A tryptophan on a loop was the most distinctive residue of this site, a large aromatic ring beside a helix that offered both small nonpolar side chains and charged ones. It belonged to the target, a metal-dependent phosphohydrolase from Hyphomicrobiales, and the binder was a helical miniprotein of 88 residues.

Target sequence: MAERHTVSAEILDRAIRIACAAHASQKDKAGEPFIAHVERVAAAVEGTGAKTIAYLHDVVEKGEGWSLERLRQAGFPEAIVRAVESLTRRPEETSDEFARRAASDPLARPVKRADLEDNLRQARRAGLDPGKYRRGLEILGAVDGN

Starting binder sequence: MSEAEEAAGVALAIELAALGEKGVEKLKNSKDPEIRRLAKALIKVFKEIEKNKGNPKAVLKLFKKEGRLYLELAKAIIRDEKRRRAAQ

Computed backbone of the complex, before any changes:
């Protein structure tokens, strides 16, 4: 259950192409291309399934016209789609609730950790408050200790 | 270009990317020269991706170029549609 999820090279490439198109016009908080954040998250995780989830992790939240159903229609396995759902913040959800939910999915958890670590580094570089990212990592650490 | 047109361009780019090569092939013979040029540039990128299979760094660079071209093609389609509506 804690083992890496594998997908075909074709599924991973599809995720990369979707992310590149979805984020093509987007910038991060420092004004750099948003796809660079996505690439760093993917580089920080192991296995084709985790990398696929990493490339897709903001597509529903930040991509115009993408939905979980559209990811199913694009042929992504349900386990991947479910992990992306766990990484997509819900309305009214606190940062703590979101971190706990993402941590509860074994496939999403390492991607959430990498995402929080990258956001923490970017916040520090930009002189922004890193507190919610540090707290998210504390929450993930408690789940891992289980 | 207005903020609404930018958002429409992004949304259409996502739709074009989802349709893939089949959608782009339909546009290579567009009467609009900008759409035609961009569709042909995308088709060339598809071929370059195939040629560079086995080189992950080169392919990733091409996927990013592909994403930018989808966005430019979407914007060209929106400009063409706006022009054709204004002529009615």

All structures were computed, and the effect of each change was inferred from those models rather than measured.

In the starting model, the binder's first helix laid V10 against the target's E64 and I14 against A22, E64 and the tryptophan, W66, while E15 formed a salt bridge with the target's R70. On the binder's fourth helix, F63 rested on the target's D13, I16 and R17, and L71 on S25. The same helix paired its K64 with the target's E39 and its E66 with the target's R17.

## Variant 1: positions 14, 15 and 66

With I to L at position 14, E to Q at position 15 and E to K at position 66, the binder's predicted grip on the target was far looser than before. No reliable bound arrangement emerged. The changes reshaped the side chain beside the target's W66 and removed the acidic partners of its R70 and R17, so the loss could not be assigned to any one of them.

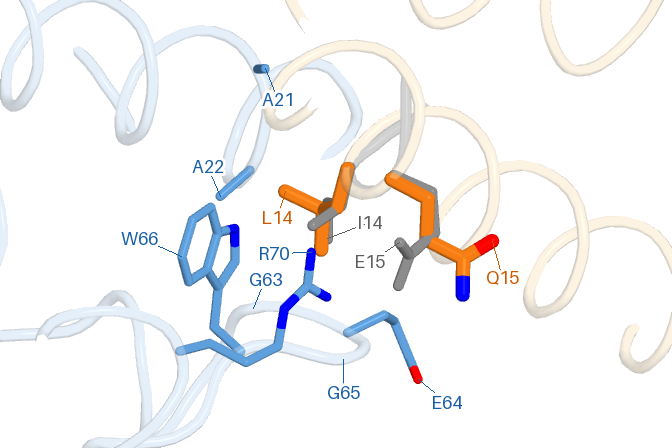
I to L at position 14 and E to Q at position 15, laid onto the earlier pose near the target's A22, W66 and R70, with old side chains gray, new ones orange and target residues blue. These views use one predicted model apiece and draw its polar contacts as dashes; the discussion ignores those that don't recur across predictions.

## Variant 2: position 66

E to K at position 66, made alone, sent predicted binding far below that of the best design so far, still the starting sequence. The model could not place the binder with confidence. The glutamate had paired with the target's R17, and lysine probably turned that attraction into repulsion. This reversal could by itself have accounted for variant 1.

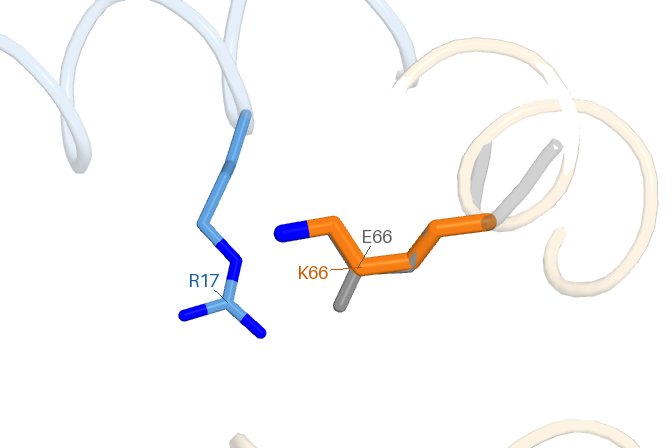
E to K at position 66, laid onto the earlier pose beside the target's R17.

## Variant 3: positions 14, 66 and 67

The variant with I to Q at position 14, E to Y at position 66 and G to F at position 67 was predicted to be about as good a binder as the best design so far, and was not kept. It sat in a different pose. Q14 lay against the target's A21 and hydrogen-bonded to the backbone of E64, while Y66 packed on and hydrogen-bonded to the target's D13. Where the glycine had scarcely reached the surface, F67 covered the target's I16, C20, I35, E39 and Y55. These new contacts may have offset the lost salt bridge to R17.

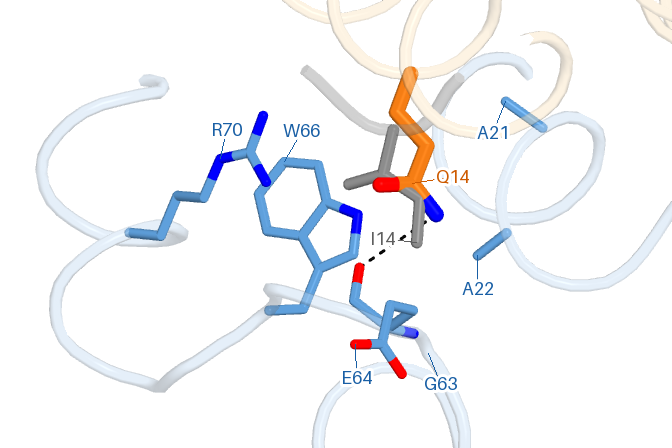
I to Q at position 14, with the target's A21, A22, E64 and W66.

## Variant 4: positions 14, 60 and 67

With I to M at position 14, L to W at position 60 and G to I at position 67, the binder plausibly bound much worse, according to the prediction. It had no dependable pose. The binder's L60 had only grazed the target's I16, E39 and Y55, and G67 had grazed C20, A21 and A24. Enlarging both may have crowded the fourth helix, although the methionine's part could not be separated.

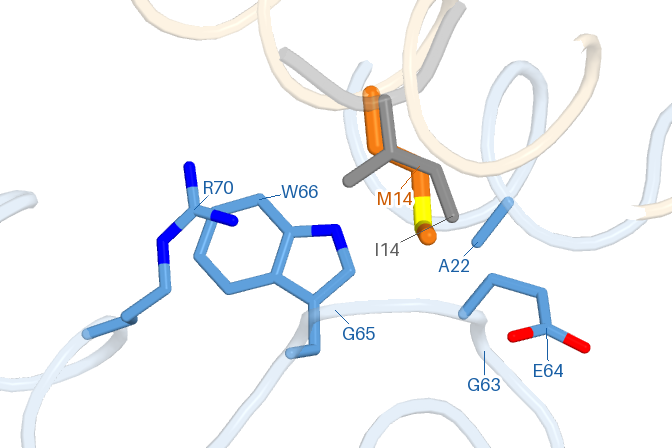
I to M at position 14, laid onto the earlier pose near the target's A22, E64 and W66.

## Variant 5: positions 18, 49 and 63

The variant combining A to V at position 18, I to F at position 49 and F to N at position 63 was dropped, with far weaker predicted binding. No convincing complex formed. The binder's A18 and I49, the latter on its third helix, had been at the fringe of the target's R70 and R17 respectively. F63 had been firmly packed, which made its replacement a natural suspect, though this combination could not establish that.

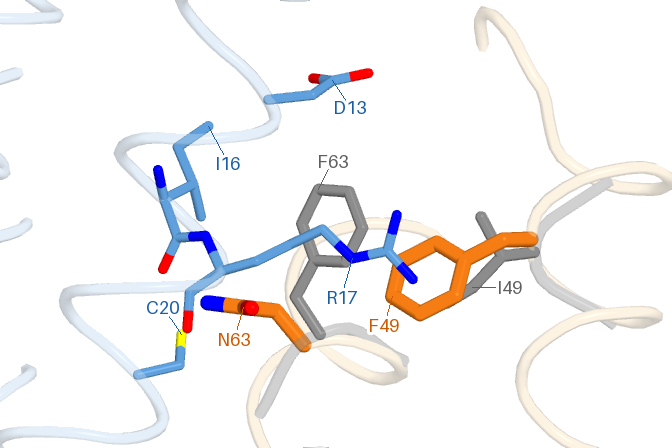
F to N at position 63 and I to F at position 49, laid onto the earlier pose near the target's D13, I16 and R17.

## Variant 6: position 17

The binder was modified through A to K at position 17, and its predicted affinity fell sharply. The model no longer settled on a pose. The alanine, on the first helix, had only brushed the target's A21. A long, charged side chain may have found no room there, or come too near the target's R17. A light contact evidently did not guarantee free space.

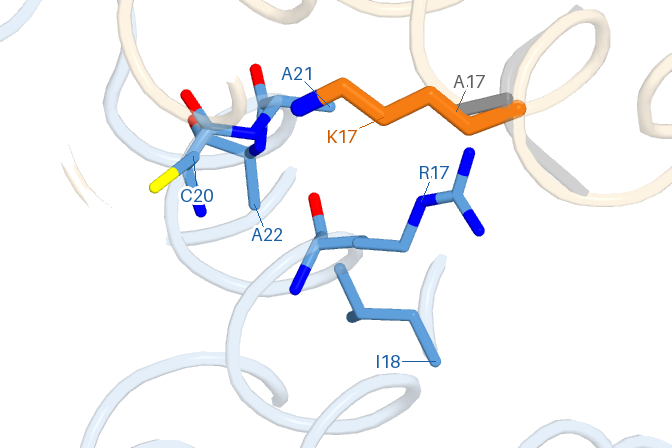
A to K at position 17, laid onto the earlier pose near the target's R17, I18 and A21.

## Variant 7: position 14

After I to Y at position 14, the modelled grip was looser than before. The tyrosine kept the isoleucine's contacts with the target's A22, E64 and W66 and also lay against G63 and G65. Touching more of the loop did not help, perhaps because a flat ring fitted it less well than a compact, branched side chain.

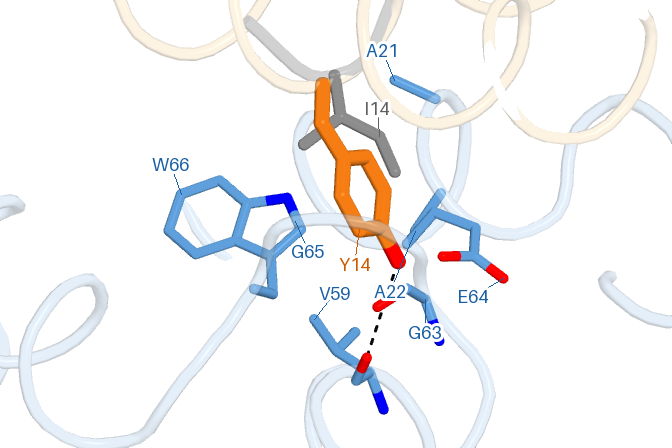
I to Y at position 14, with the target's A22 and residues G63 to W66.

## Variant 8: position 64

K to L at position 64 left predicted binding level with the best design so far, and the lysine was retained. Leucine gave up the salt bridge with the target's E39 but stayed against C20 and reached I35. Elsewhere, the binder's L60 met the target's C20, I14 shifted from E64 toward G65 and R70, and E15 lost its bridge to R70. Added nonpolar packing appeared able to compensate for both ion pairs.

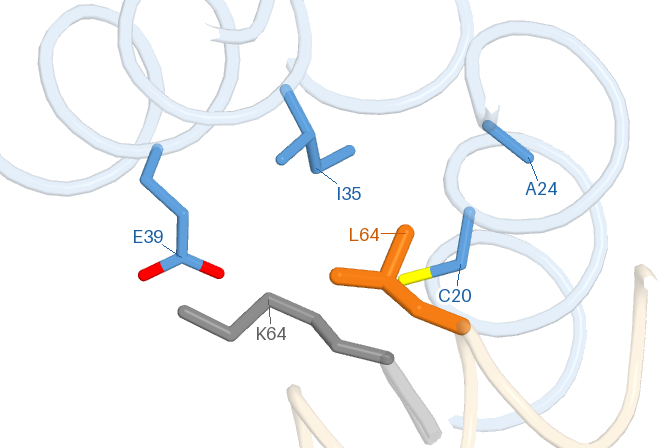
K to L at position 64, with the target's C20, I35 and E39.

## Variant 9: position 63

The variant carrying only F to N at position 63 was predicted to be a far worse binder than the best design so far. It could not be docked with confidence. The phenylalanine had covered the target's I16 and lain against D13 and R17, whose side chains have nonpolar stems. Small, polar asparagine presumably could not replace that surface. This change alone was enough to explain variant 5, leaving the other changes there unjudged.

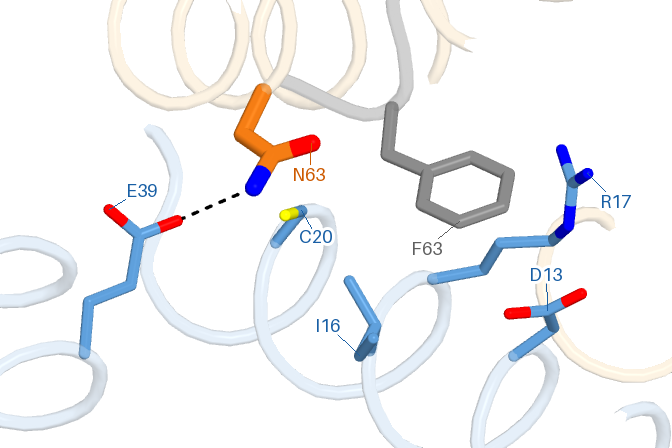
F to N at position 63, with the target's D13, I16, R17 and C20.

## Variant 10: positions 11, 14 and 67

With A to K at position 11, I to V at position 14 and G to Q at position 67, the binder was expected to bind worse. The pose shifted, so that neither K11 nor V14 held a lasting contact and E15 lost the target's R70. Like the glycine, Q67 only skimmed the target's C20, A21 and A24. The binder's G54 gained a backbone hydrogen bond to the target's D13, and V59 packed on D13 and I16, but these apparently did not make up for the first helix's losses.

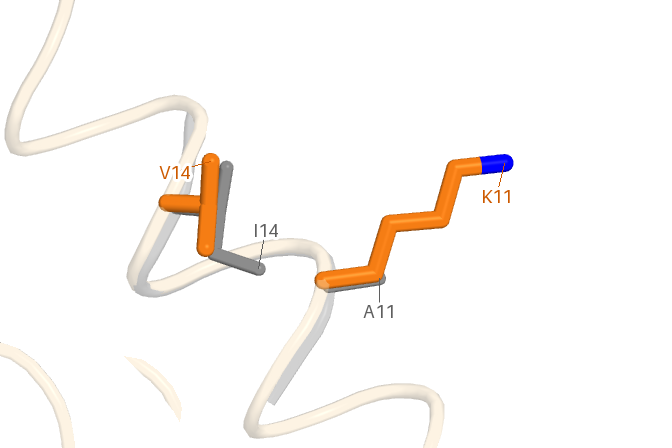
I to V at position 14 and A to K at position 11, with the old binder laid onto the new pose and no target residue near enough to be drawn.

## Variant 11: position 14

The variant with I to F at position 14 was set aside, its predicted binding weaker. The ring stayed on the target's W66 and reached R70 but left A22 and E64, while the binder's K64 picked up the target's I35. Together with the tyrosine result, this suggested that isoleucine suited the space between A22 and W66 better than an aromatic ring did.

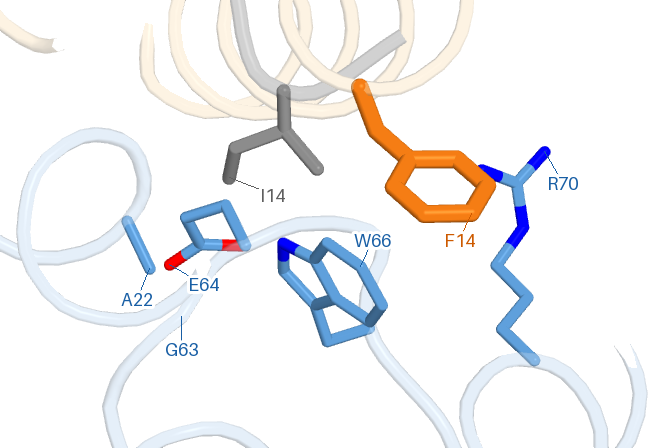
I to F at position 14, with the target's A22, E64, W66 and R70.

## Variant 12: positions 15, 63 and 64

Through E to Y at position 15, F to Q at position 63 and K to A at position 64, computed affinity dropped steeply. No trustworthy pose remained. The binder had lost its charged partners for the target's R70 and E39, along with the ring over I16. Given variants 8 and 9, the ring was the likeliest cause, though it was not isolated here.

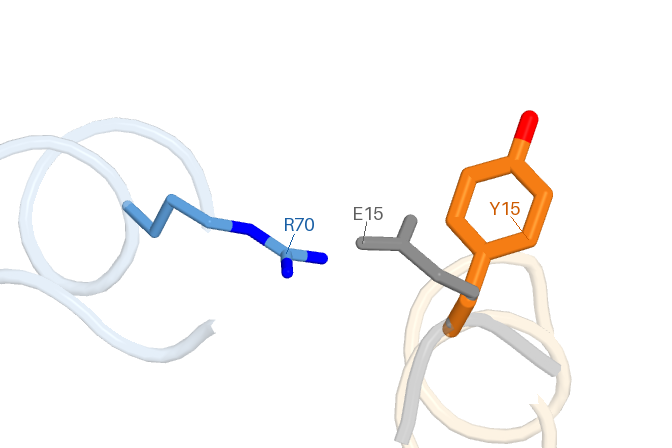
E to Y at position 15, laid onto the earlier pose beside the target's R70.

## Variant 13: positions 11, 18 and 64

With A to L at position 11, A to Q at position 18 and K to D at position 64, the predicted grip was much looser. The binder's placement became uncertain. Aspartate would have faced the target's E39 with a like charge, a penalty that leucine at position 64 had not incurred. The larger side chains replacing the alanines near the target's E64 and R70 may also have interfered.

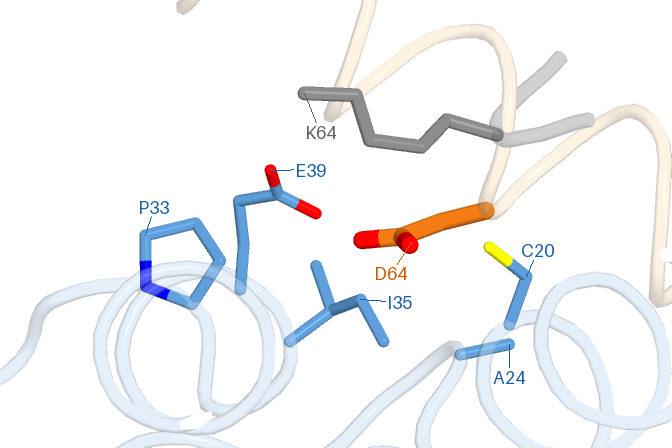
K to D at position 64, with the target's C20, I35 and E39.

## Variant 14: positions 11, 15 and 49

A to T at position 11, E to R at position 15 and I to P at position 49 took predicted binding far down relative to the best design so far. The model found no secure pose. Arginine would have put a positive charge opposite the target's R70, and proline could have disrupted the binder's third helix. Either was a plausible cause, and the effect of threonine near the target's E64 remained unknown.

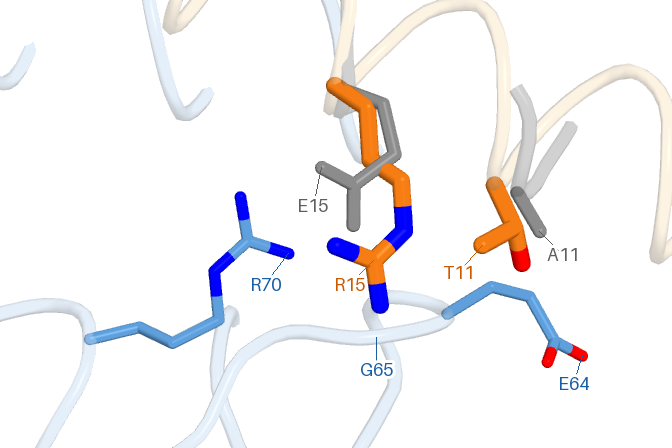
E to R at position 15 and A to T at position 11, laid onto the earlier pose near the target's E64, G65 and R70.

## Variant 15: position 71

The variant with L to W at position 71 was predicted to be a far better binder, and became the best design so far. Leucine, on the fourth helix, had rested on the target's S25, whereas tryptophan spanned both A24 and S25. These small loop residues probably left room for a broad ring to lie close and bury more surface. As the only change, it could take the credit.

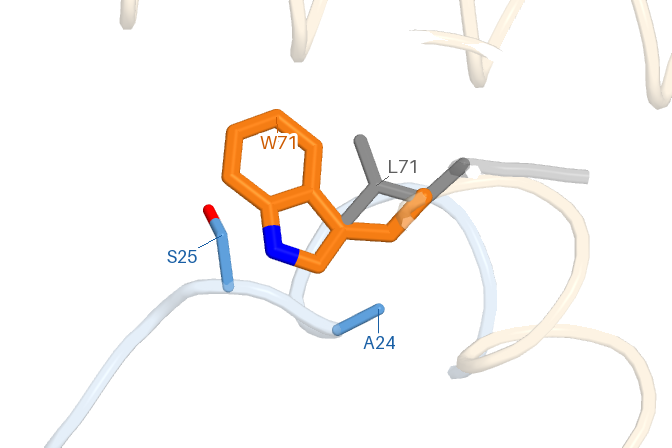
L to W at position 71, with the target's A24 and S25.

## Variant 16: positions 11, 18 and 72

With A to G at position 11, A to V at position 18 and E to Q at position 72 added to the W71 design, the prediction pointed to better binding, and all three were carried forward. Where alanine had just reached the target's E64, G11 made a backbone hydrogen bond to W66. V18 packed against the target's I18, W66 and A74, whereas the alanine had merely brushed R70. Position 72 had no stable contact before or after.

The binder's V10 moved from the target's E64 to A22, I14 left G63 and E64, and both A13 and Y70 settled on the target's A21. Removing a methyl group at position 11 and adding bulk at position 18 may have seated the first helix more snugly, but no change was isolated.

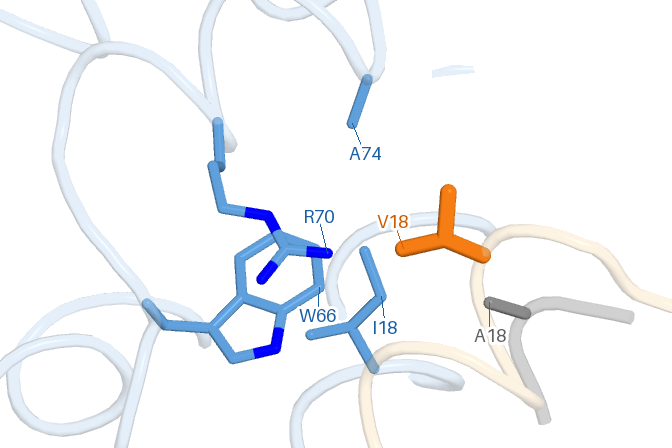
A to V at position 18, with the target's I18, W66, R70 and A74.

## Variant 17: position 88

The variant with Q to R at position 88 brought no predicted gain or loss against the best design so far, and was not kept. This residue ended the binder's chain, and neither side chain made a persistent contact with the target.

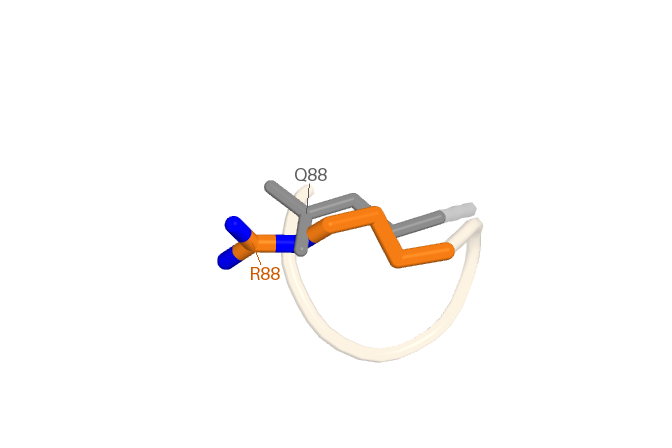
Q to R at position 88, with no target residue near enough to be drawn.

## What the target asked of a binder

The best design overall was variant 16, which carried G11, V18, W71 and Q72. Its interface was modelled with confidence, and its predicted binding was far better than the starting design's.

Final binder sequence: MSEAEEAAGVGLAIELAVLGEKGVEKLKNSKDPEIRRLAKALIKVFKEIEKNKGNPKAVLKLFKKEGRLYWQLAKAIIRDEKRRRAAQ

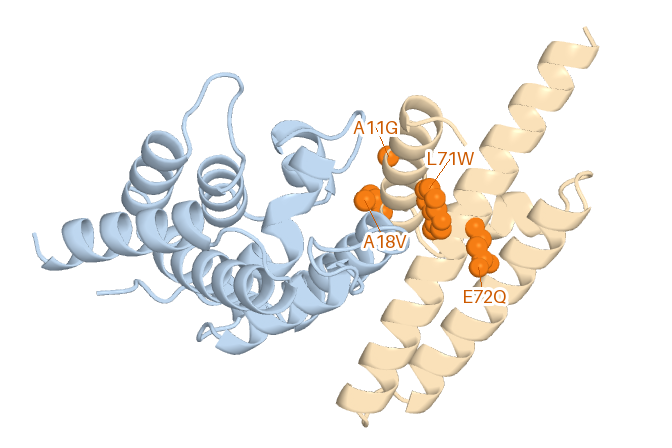
The whole final complex, with the target pale blue, the binder pale orange and the side chains that differ from the start as orange spheres.

On the binder's first helix, the predictions favored compact nonpolar side chains around the target's W66, with I14 between it and A22, and V18 reaching I18 and A74. G11, favored as part of the same combination as V18, supplied a backbone hydrogen bond to W66. The binder's A7 and A8 met the target's E64, while V10 and A13 covered A22 and A21.

On the fourth helix they favored aromatic rings, with F63 over the target's I16 and W71 across A24 and S25, accompanied by Y70 on A21. The binder's E15, K64 and E66 complemented the target's R70, E39 and R17, although each pairing could be lost without predicted cost when other contacts formed.

The predictions disfavored asparagine at binder position 63, tyrosine or phenylalanine at 14, and lysine at 17 or 66. Like charges facing the target's R70 or E39 also looked best avoided, though they were tried only alongside other changes.